# A nanobody against a Bacillales DUF3906 domain

The site on this DUF3906 domain-containing protein from Bacillales posed a mixed chemical problem: an acidic helix, exposed hydrophobic side chains and an open strand edge lay side by side. A binder had to cover nonpolar surface while satisfying the charges and backbone groups around it.

Target sequence: MAFLYRFEVCLEEKDVIAVITAANDEEAFQHLDVELEKFYLQLPKIVDVTLREKKRIGKNAGFILDDDERGW

Starting nanobody: QVQLQESGGGLVMTGGSLRLSCAVSGRTDNVYRLAWFRQAPGKEREFVSGMRVNNGVKYSADSVKDRFTISRDKTKNTVYLQMNSLKPEDTAVYYCAAFAALSGSYYSGLGFLTYWGQGTQVTVSS

In silico complex, binder last:
Amino acid sequence: MAFLYRFEVCLEEKDVIAVITAANDEEAFQHLDVELEKFYLQLPKIVDVTLREKKRIGKNAGFILDDDERGW
Amino acid sequence: QVQLQESGGGLVMTGGSLRLSCAVSGRTDNVYRLAWFRQAPGKEREFVSGMRVNNGVKYSADSVKDRFTISRDKTKNTVYLQMNSLKPEDTAVYYCAAFAALSGSYYSGLGFLTYWGQGTQVTVSS
């Protein structure tokens, strides 16, 4: 059984969104670390991480990310 | 090889506060993350809050962000969960968890062990 995770990662200069597949929460956190290190040449300091959403992977799972939801 | 014992659960009114404690003992040198999970009746156990041991970076579930704070006292080997602004939906058994790396490789799911406490009941009433 696998899950789709959406994390908000707060870095010193900006926030980023990470979408991760994993079998459980701890594997998701570990894979998040792997993906961040792969994406950045020098990983910025992480301020905090929020697990925003977790969904079971069945047929056709996904998230909608809407830039305009910041209240404008 | 890691033992976890939770305490501090109980009955509290909506809007109230409660602090959970988790005594951590045994072989803790490979523990890289400490966390709290909870399980309400009829629901799956869910992540609440956690921290990395080496640098203190904190992780939170969205539903408790800004209300619950994880902290650690290294001298007492104790992990805390400060719960503020409690709601009836926070009612659950709360579990302390420790994640220990095997052979120094922790970025793979194959490289860790999970240890659980027995849980402490938190009940939030109106």

Every structure and outcome here came from computation, not from an assay. Numbering is sequential along each chain, not an antibody scheme.

In the starting model, binder Lys58, Ser60 and Asp62 made backbone hydrogen bonds along the target strand bearing Val49 and Leu51, while CDR1 and CDR3 faced the helix. Each mutant was built from, and compared with, the current lead, the best design up to that point. All mutations were in the binder.

## CDR1 and CDR3 along the helix

The binder was first changed by R33M+S108Q. Arg33 had grazed target Phe29, Gln30 and Asp33, and Ser108 had made a backbone hydrogen bond to Gln30. What followed for predicted binding was enhancement, and both mutations were carried forward. Met33 settled against Phe29, while Gln108 made no lasting contact. Binder Phe99, Tyr106 and Thr114 gained contacts with target Phe29, Gln30 and Glu26, respectively, and binder Tyr32 lost its bond to Gln30. Nonpolar methionine plausibly suited the ring, though neither mutation was tested alone.

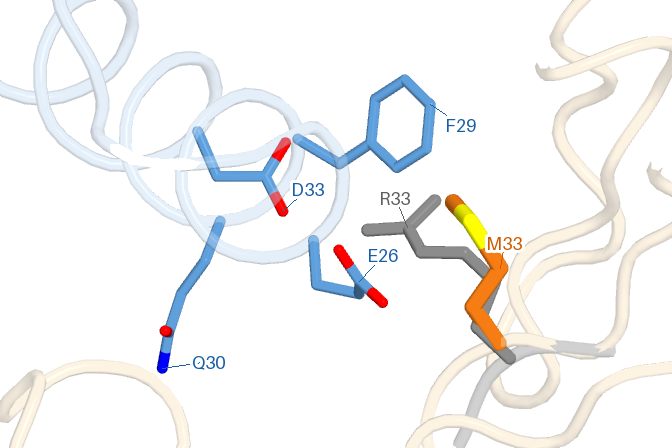
R33M near target Glu26, Phe29, Gln30 and Asp33, with the old side chain gray, the new one orange and target residues blue. Each close-up shows one of several predicted models, with close polar atoms joined by dashes; only those that persist from model to model count as bonds in the text.

M33I+F112H replaced the methionine on target Phe29 and a ring lying against Glu26 and Glu27. With this pair, predicted binding went down sharply. Ile33 still touched Phe29, and His112 kept only Glu26, changes too small to explain the drop.

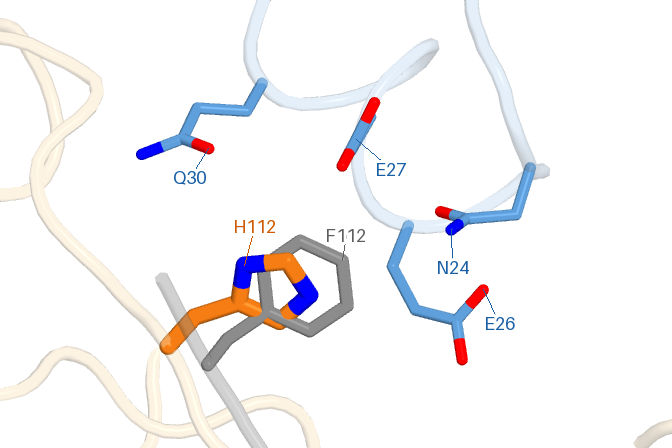
F112H near target Glu26, Glu27 and Gln30.

In F99S+S105T, Phe99 had rested on target Glu26 and Phe29, whereas Ser105 had only brushed Gln30. Basically, the pair pushed predicted binding far downward. No reliable complex emerged, perhaps because serine was too small and polar to cover Phe29.

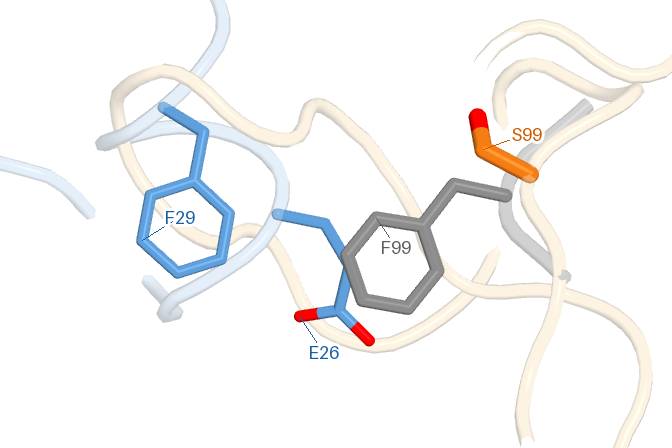
F99S, laid onto the lead's pose, near target Glu26 and Phe29.

Next came Y106F+Y107W. Tyr106 had lain against target Gln30 and hydrogen-bonded to its neighbor Asp33, with a backbone bond to Gln30 as well; Tyr107 had skimmed the helix. The predicted result was impairment. Neither new ring held a steady contact, and binder Thr114 lost Glu26, although framework Phe37 and Phe47 gained contacts with target Glu26 and Asp25. Removing the hydroxyl that served Asp33 may have contributed.

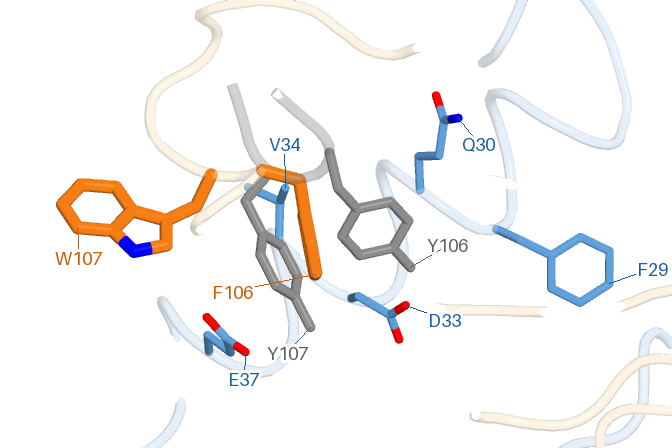
Y106F+Y107W near target Gln30, Asp33, Val34 and Glu37.

## CDR2 and CDR3 across the strand and helix

K58R+Y107R altered Lys58, whose backbone bonded to target Val49, and the loosely touching Tyr107. With these made, predicted binding stayed put, and the lead was unchanged. Arg58 kept the backbone bond, which needs no particular side chain. Arg107 merely grazed Gln30 and formed no salt bridge with the nearby acids.

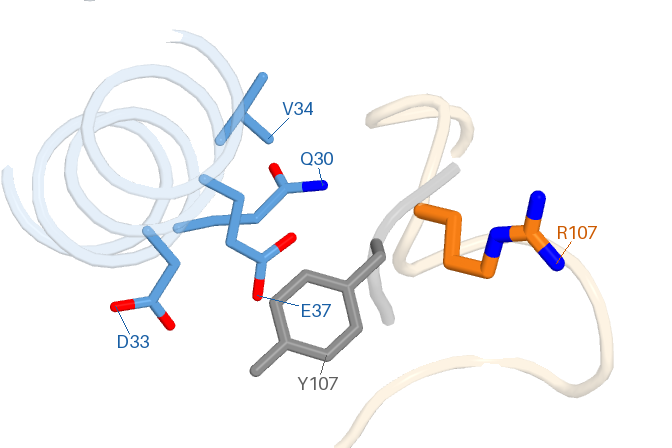
Y107R near target Gln30, Asp33, Val34 and Glu37.

Y59H+S105Y changed Tyr59, which had nestled against target Phe29 and Val49, and the peripheral Ser105. The pair drove predicted binding steeply downward. The model could not place the binder with confidence. A smaller, more polar ring may have suited this hydrophobic patch poorly, though the added bulk at 105 could also have mattered.

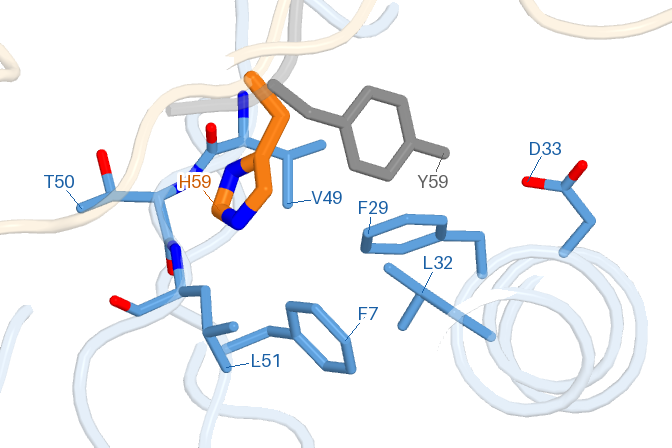
Y59H, laid onto the lead's pose, near target Phe29, Leu32 and Val49.

The lead was then changed by Y59D+T114H, replacing the same tyrosine and the threonine that hydrogen-bonded to target Glu26. What followed was severe predicted impairment. No dependable pose was found. Burying a carboxylate against nonpolar side chains would be costly, but the two mutations were not separated.

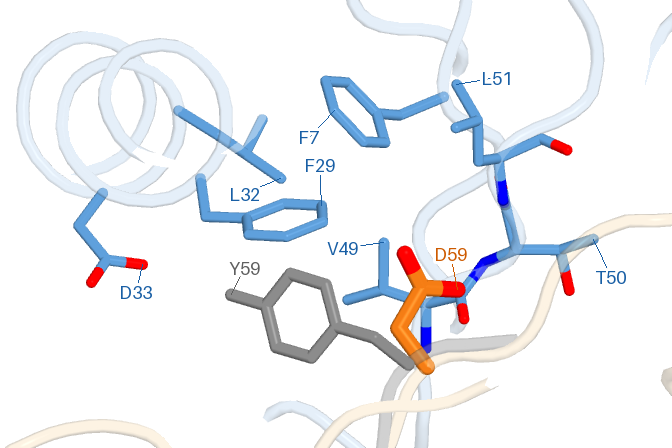
Y59D, laid onto the lead's pose, near target Phe29, Leu32 and Val49.

Y59Q+F112D exchanged the ring on target Phe29 and Val49 and the ring on Glu26 and Glu27. Predicted binding fell a long way, and the pose was again uncertain. Glutamine offered little nonpolar surface, and aspartate may have been repelled by the glutamates.

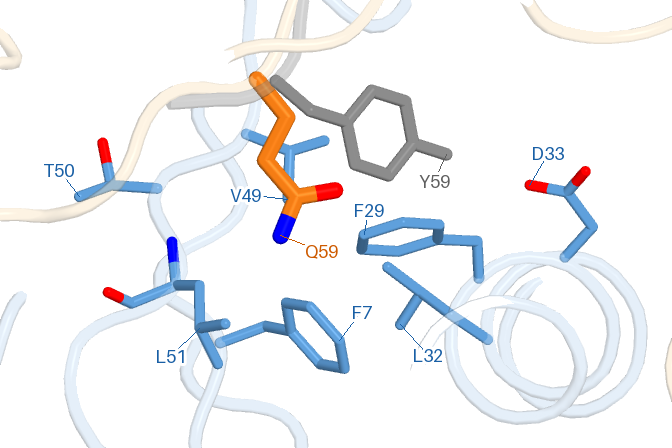
Y59Q, laid onto the lead's pose, near target Phe29, Leu32 and Val49.

Y59R changed only the tyrosine on target Phe29 and Val49. By itself, it pushed predicted binding far downward, leaving no trustworthy complex. This isolated position 59 as sensitive, probably because its hydrophobic surroundings could not accommodate a charge.

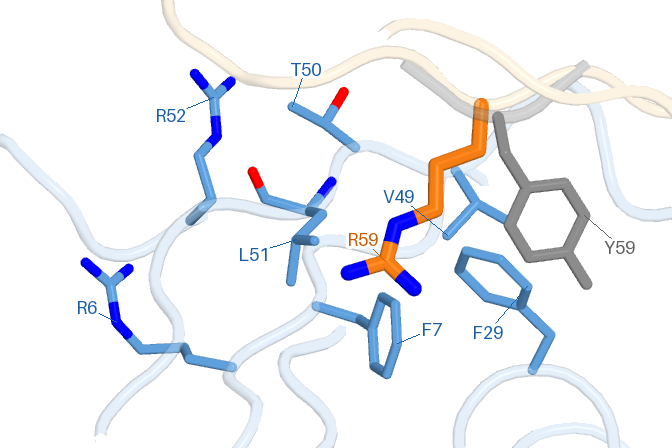
Y59R, laid onto the lead's pose, near target Phe29, Val49 and Leu51.

F99Y+Y106Q altered the ring on target Glu26 and Phe29 and the tyrosine bonded to Gln30 and Asp33. The consequence for predicted binding was impairment. Tyr99 kept both partners, but Gln106 had no stable contact. New bonds from binder Tyr32 to Gln30 and binder Arg52 to the Phe29 backbone did not compensate. Both replacements of Tyr106 had now disengaged, suggesting that its ring and hydroxyl worked together.

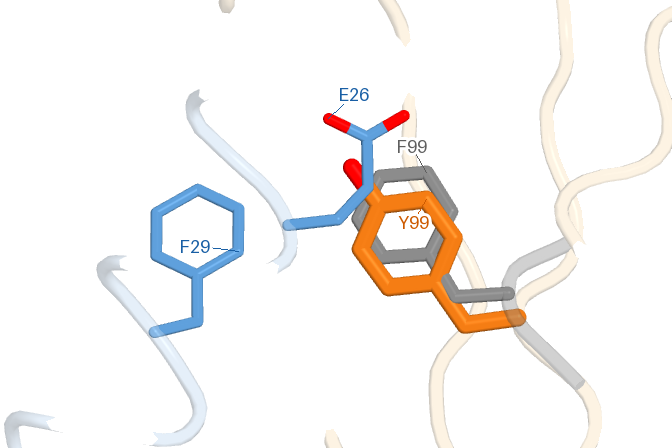
F99Y near target Glu26 and Phe29.

In Y59F+F112L, the outgoing rings had touched target Phe29 and Val49, and Glu26 and Glu27, respectively. With this pair, predicted binding went up, and the mutant became the current lead. Phe59 kept its partners and added target Leu32, Leu112 lay against Glu27 and Gln30, and binder Arg52 gained a hydrogen bond to the Phe29 backbone. Shedding the hydroxyl may have let ring 59 fit the patch better, although the credit could not be divided.

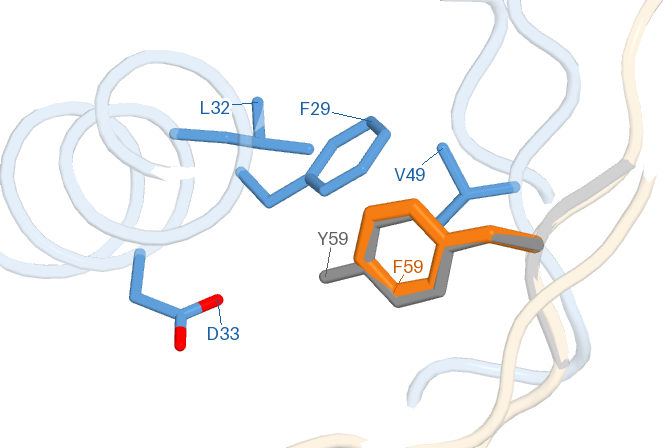
Y59F near target Phe29, Leu32, Asp33 and Val49.

## The residues surrounding target Phe29

R52V+T114Y came next. Binder Arg52 had touched target Phe29, bonded to its backbone and formed a salt bridge with Asp33; Thr114 had bonded to Glu26. The pair sent predicted binding sharply downward, with no convincing pose. Valine could supply neither polar interaction, and tyrosine may have been too large for 114.

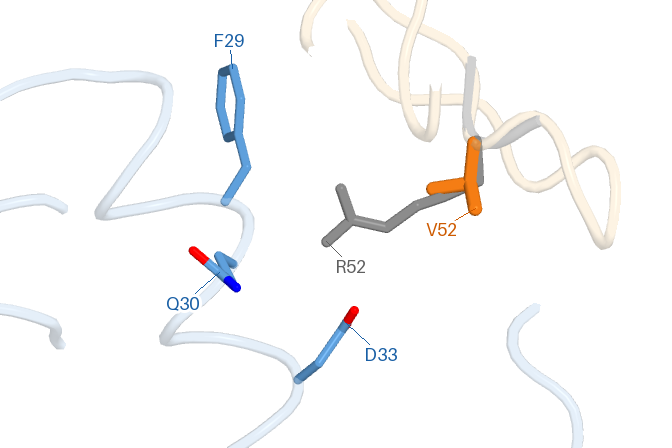
R52V, laid onto the lead's pose, near target Phe29, Gln30 and Asp33.

The lead was changed by F59L+F99M, replacing the ring on target Phe29, Leu32 and Val49 and the ring on Glu26 and Phe29. Predicted impairment followed. Leu59 no longer reached Leu32, while Met99 kept both partners and Leu112 picked up Glu26. Aliphatic side chains apparently preserved the pose but filled the space less well.

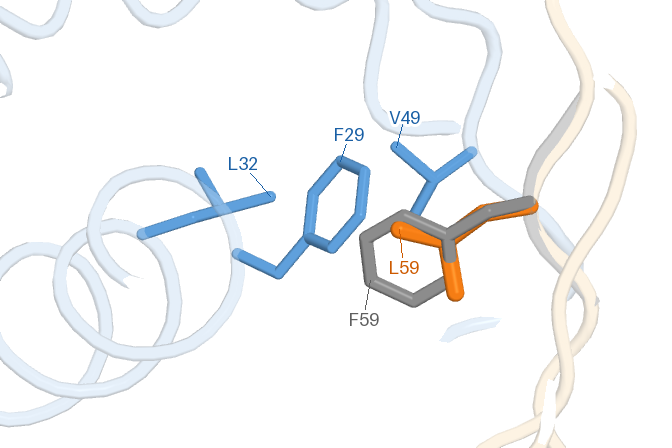
F59L near target Phe29, Leu32 and Val49.

Y32W replaced a CDR1 tyrosine that only brushed target Glu26 and Gln30. With it, predicted binding rose, and the mutant became the current lead. Trp32 pressed against Glu26, Phe29 and Gln30. The gain belonged to this single mutation, probably because the larger indole covered helix surface that tyrosine had hardly reached.

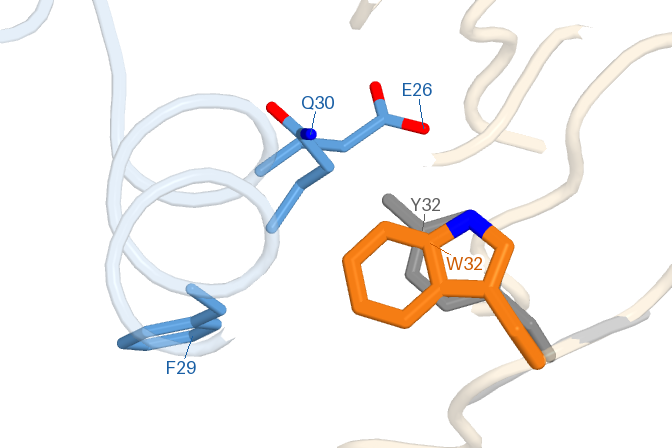
Y32W near target Glu26, Phe29 and Gln30.

M33I+R52K changed the methionine on target Phe29 and the arginine linking its backbone to Asp33. Basically, the pair pushed predicted binding far downward. Ile33 still met Phe29 and Lys52 kept the salt bridge, but the backbone bond vanished and binder Phe59 lost target Leu32. Arginine's branched head may have served both partners better than lysine could. Isoleucine was also suspect, having appeared in both this and an earlier large drop.

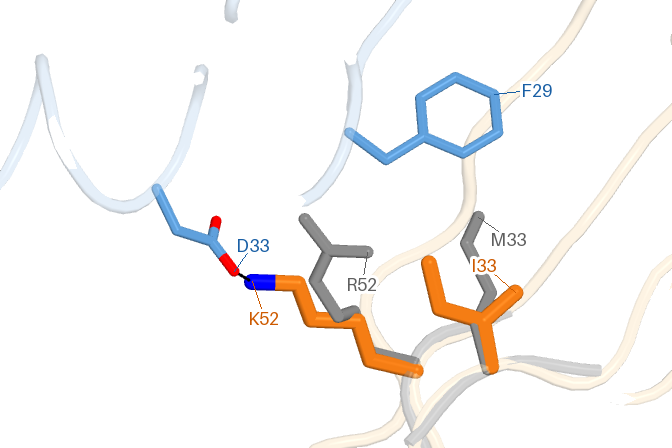
M33I+R52K near target Phe29 and Asp33.

## CDR3 beside target Glu26

In L112T+L113I, Leu112 had lain across target Glu26, Glu27 and Gln30, and Leu113 had made a backbone hydrogen bond to Glu26. The pair had no net effect on predicted binding and was not kept. Thr112 touched only Glu26 and Ile113 had no persistent contact, suggesting that the lost interactions contributed little.

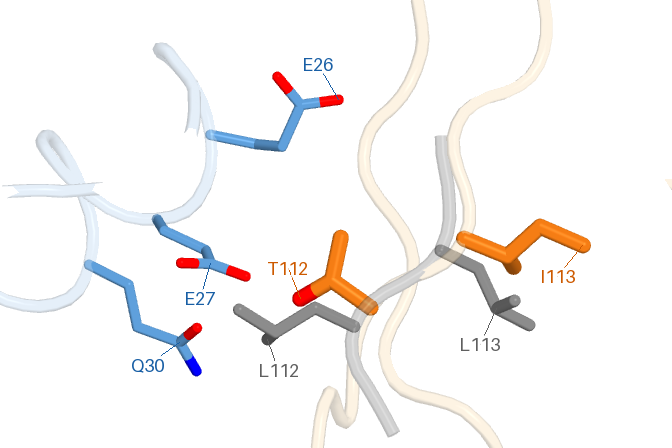
L112T+L113I near target Glu26, Glu27 and Gln30.

L112G removed the side chain spanning those same target residues. Predicted binding stayed put, as did the lead. Gly112 scarcely reached Glu26, so the leucine appeared dispensable. This also hinted that Y59F had driven their earlier joint gain.

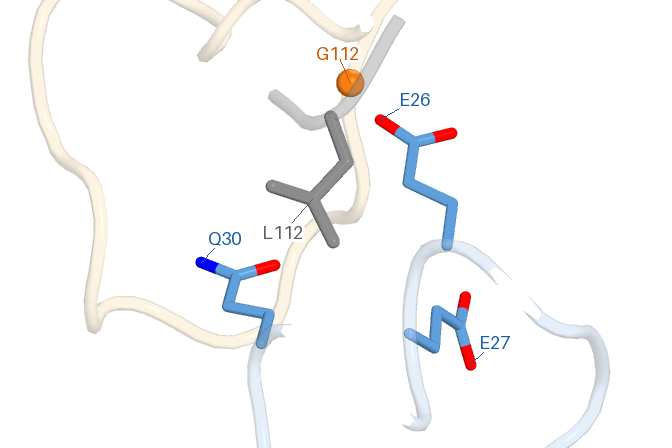
L112G near target Glu26, Glu27 and Gln30.

F99R replaced the ring resting on target Glu26 and Phe29. It pushed predicted binding steeply downward, and no credible pose remained. Despite the neighboring acids, a positive charge apparently could not substitute for nonpolar cover over Phe29.

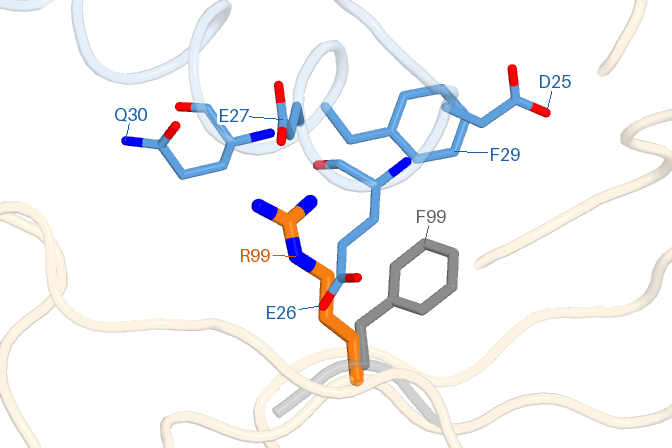
F99R, laid onto the lead's pose, near target Glu26, Glu27 and Phe29.

## What the target wants from a binder

The best design carried Y32W+R33M+Y59F+S108Q+F112L. Its predicted binding was far better than that of the starting nanobody, and its interface was modelled with confidence.

Final sequence: QVQLQESGGGLVMTGGSLRLSCAVSGRTDNVWMLAWFRQAPGKEREFVSGMRVNNGVKFSADSVKDRFTISRDKTKNTVYLQMNSLKPEDTAVYYCAAFAALSGSYYQGLGLLTYWGQGTQVTVSS

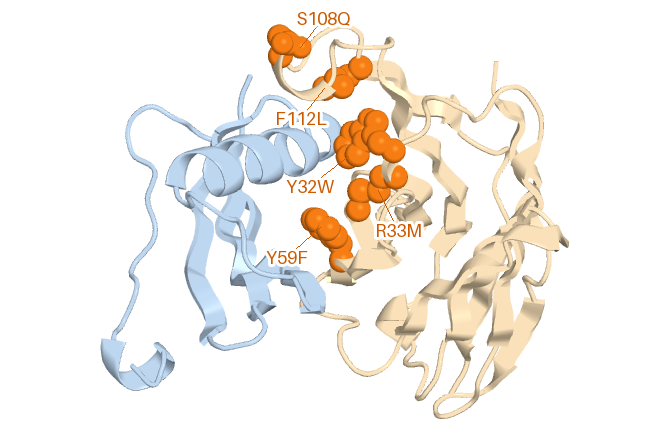
The final complex, with the target pale blue, the binder pale orange and side chains that differ from the start as orange spheres.

The predictions favored a nonpolar collar around target Phe29: tryptophan at binder position 32, methionine at 33, and phenylalanine at 59 and 99, with Phe59 also reaching target Leu32 and Val49. At its rim, they favored binder Arg52 and Tyr106, both engaging target Asp33, although these were only changed in pairs. The backbone bonds from binder residues 58, 60 and 62 to the target strand persisted, as did salt bridges from binder Glu44, Asp62 and Lys65 to target Arg56, Arg52 and Asp48, respectively. Apart from K58R, that region went untested.

Binder positions 58, 107, 112 and 113 tolerated some substitution. The predictions argued against charged or strongly polar side chains at 59 and 99 and, less certainly, against isoleucine at 33 or bulky rings at 114. On this acidic helix, they favored covering the exposed phenylalanine over adding positive charge.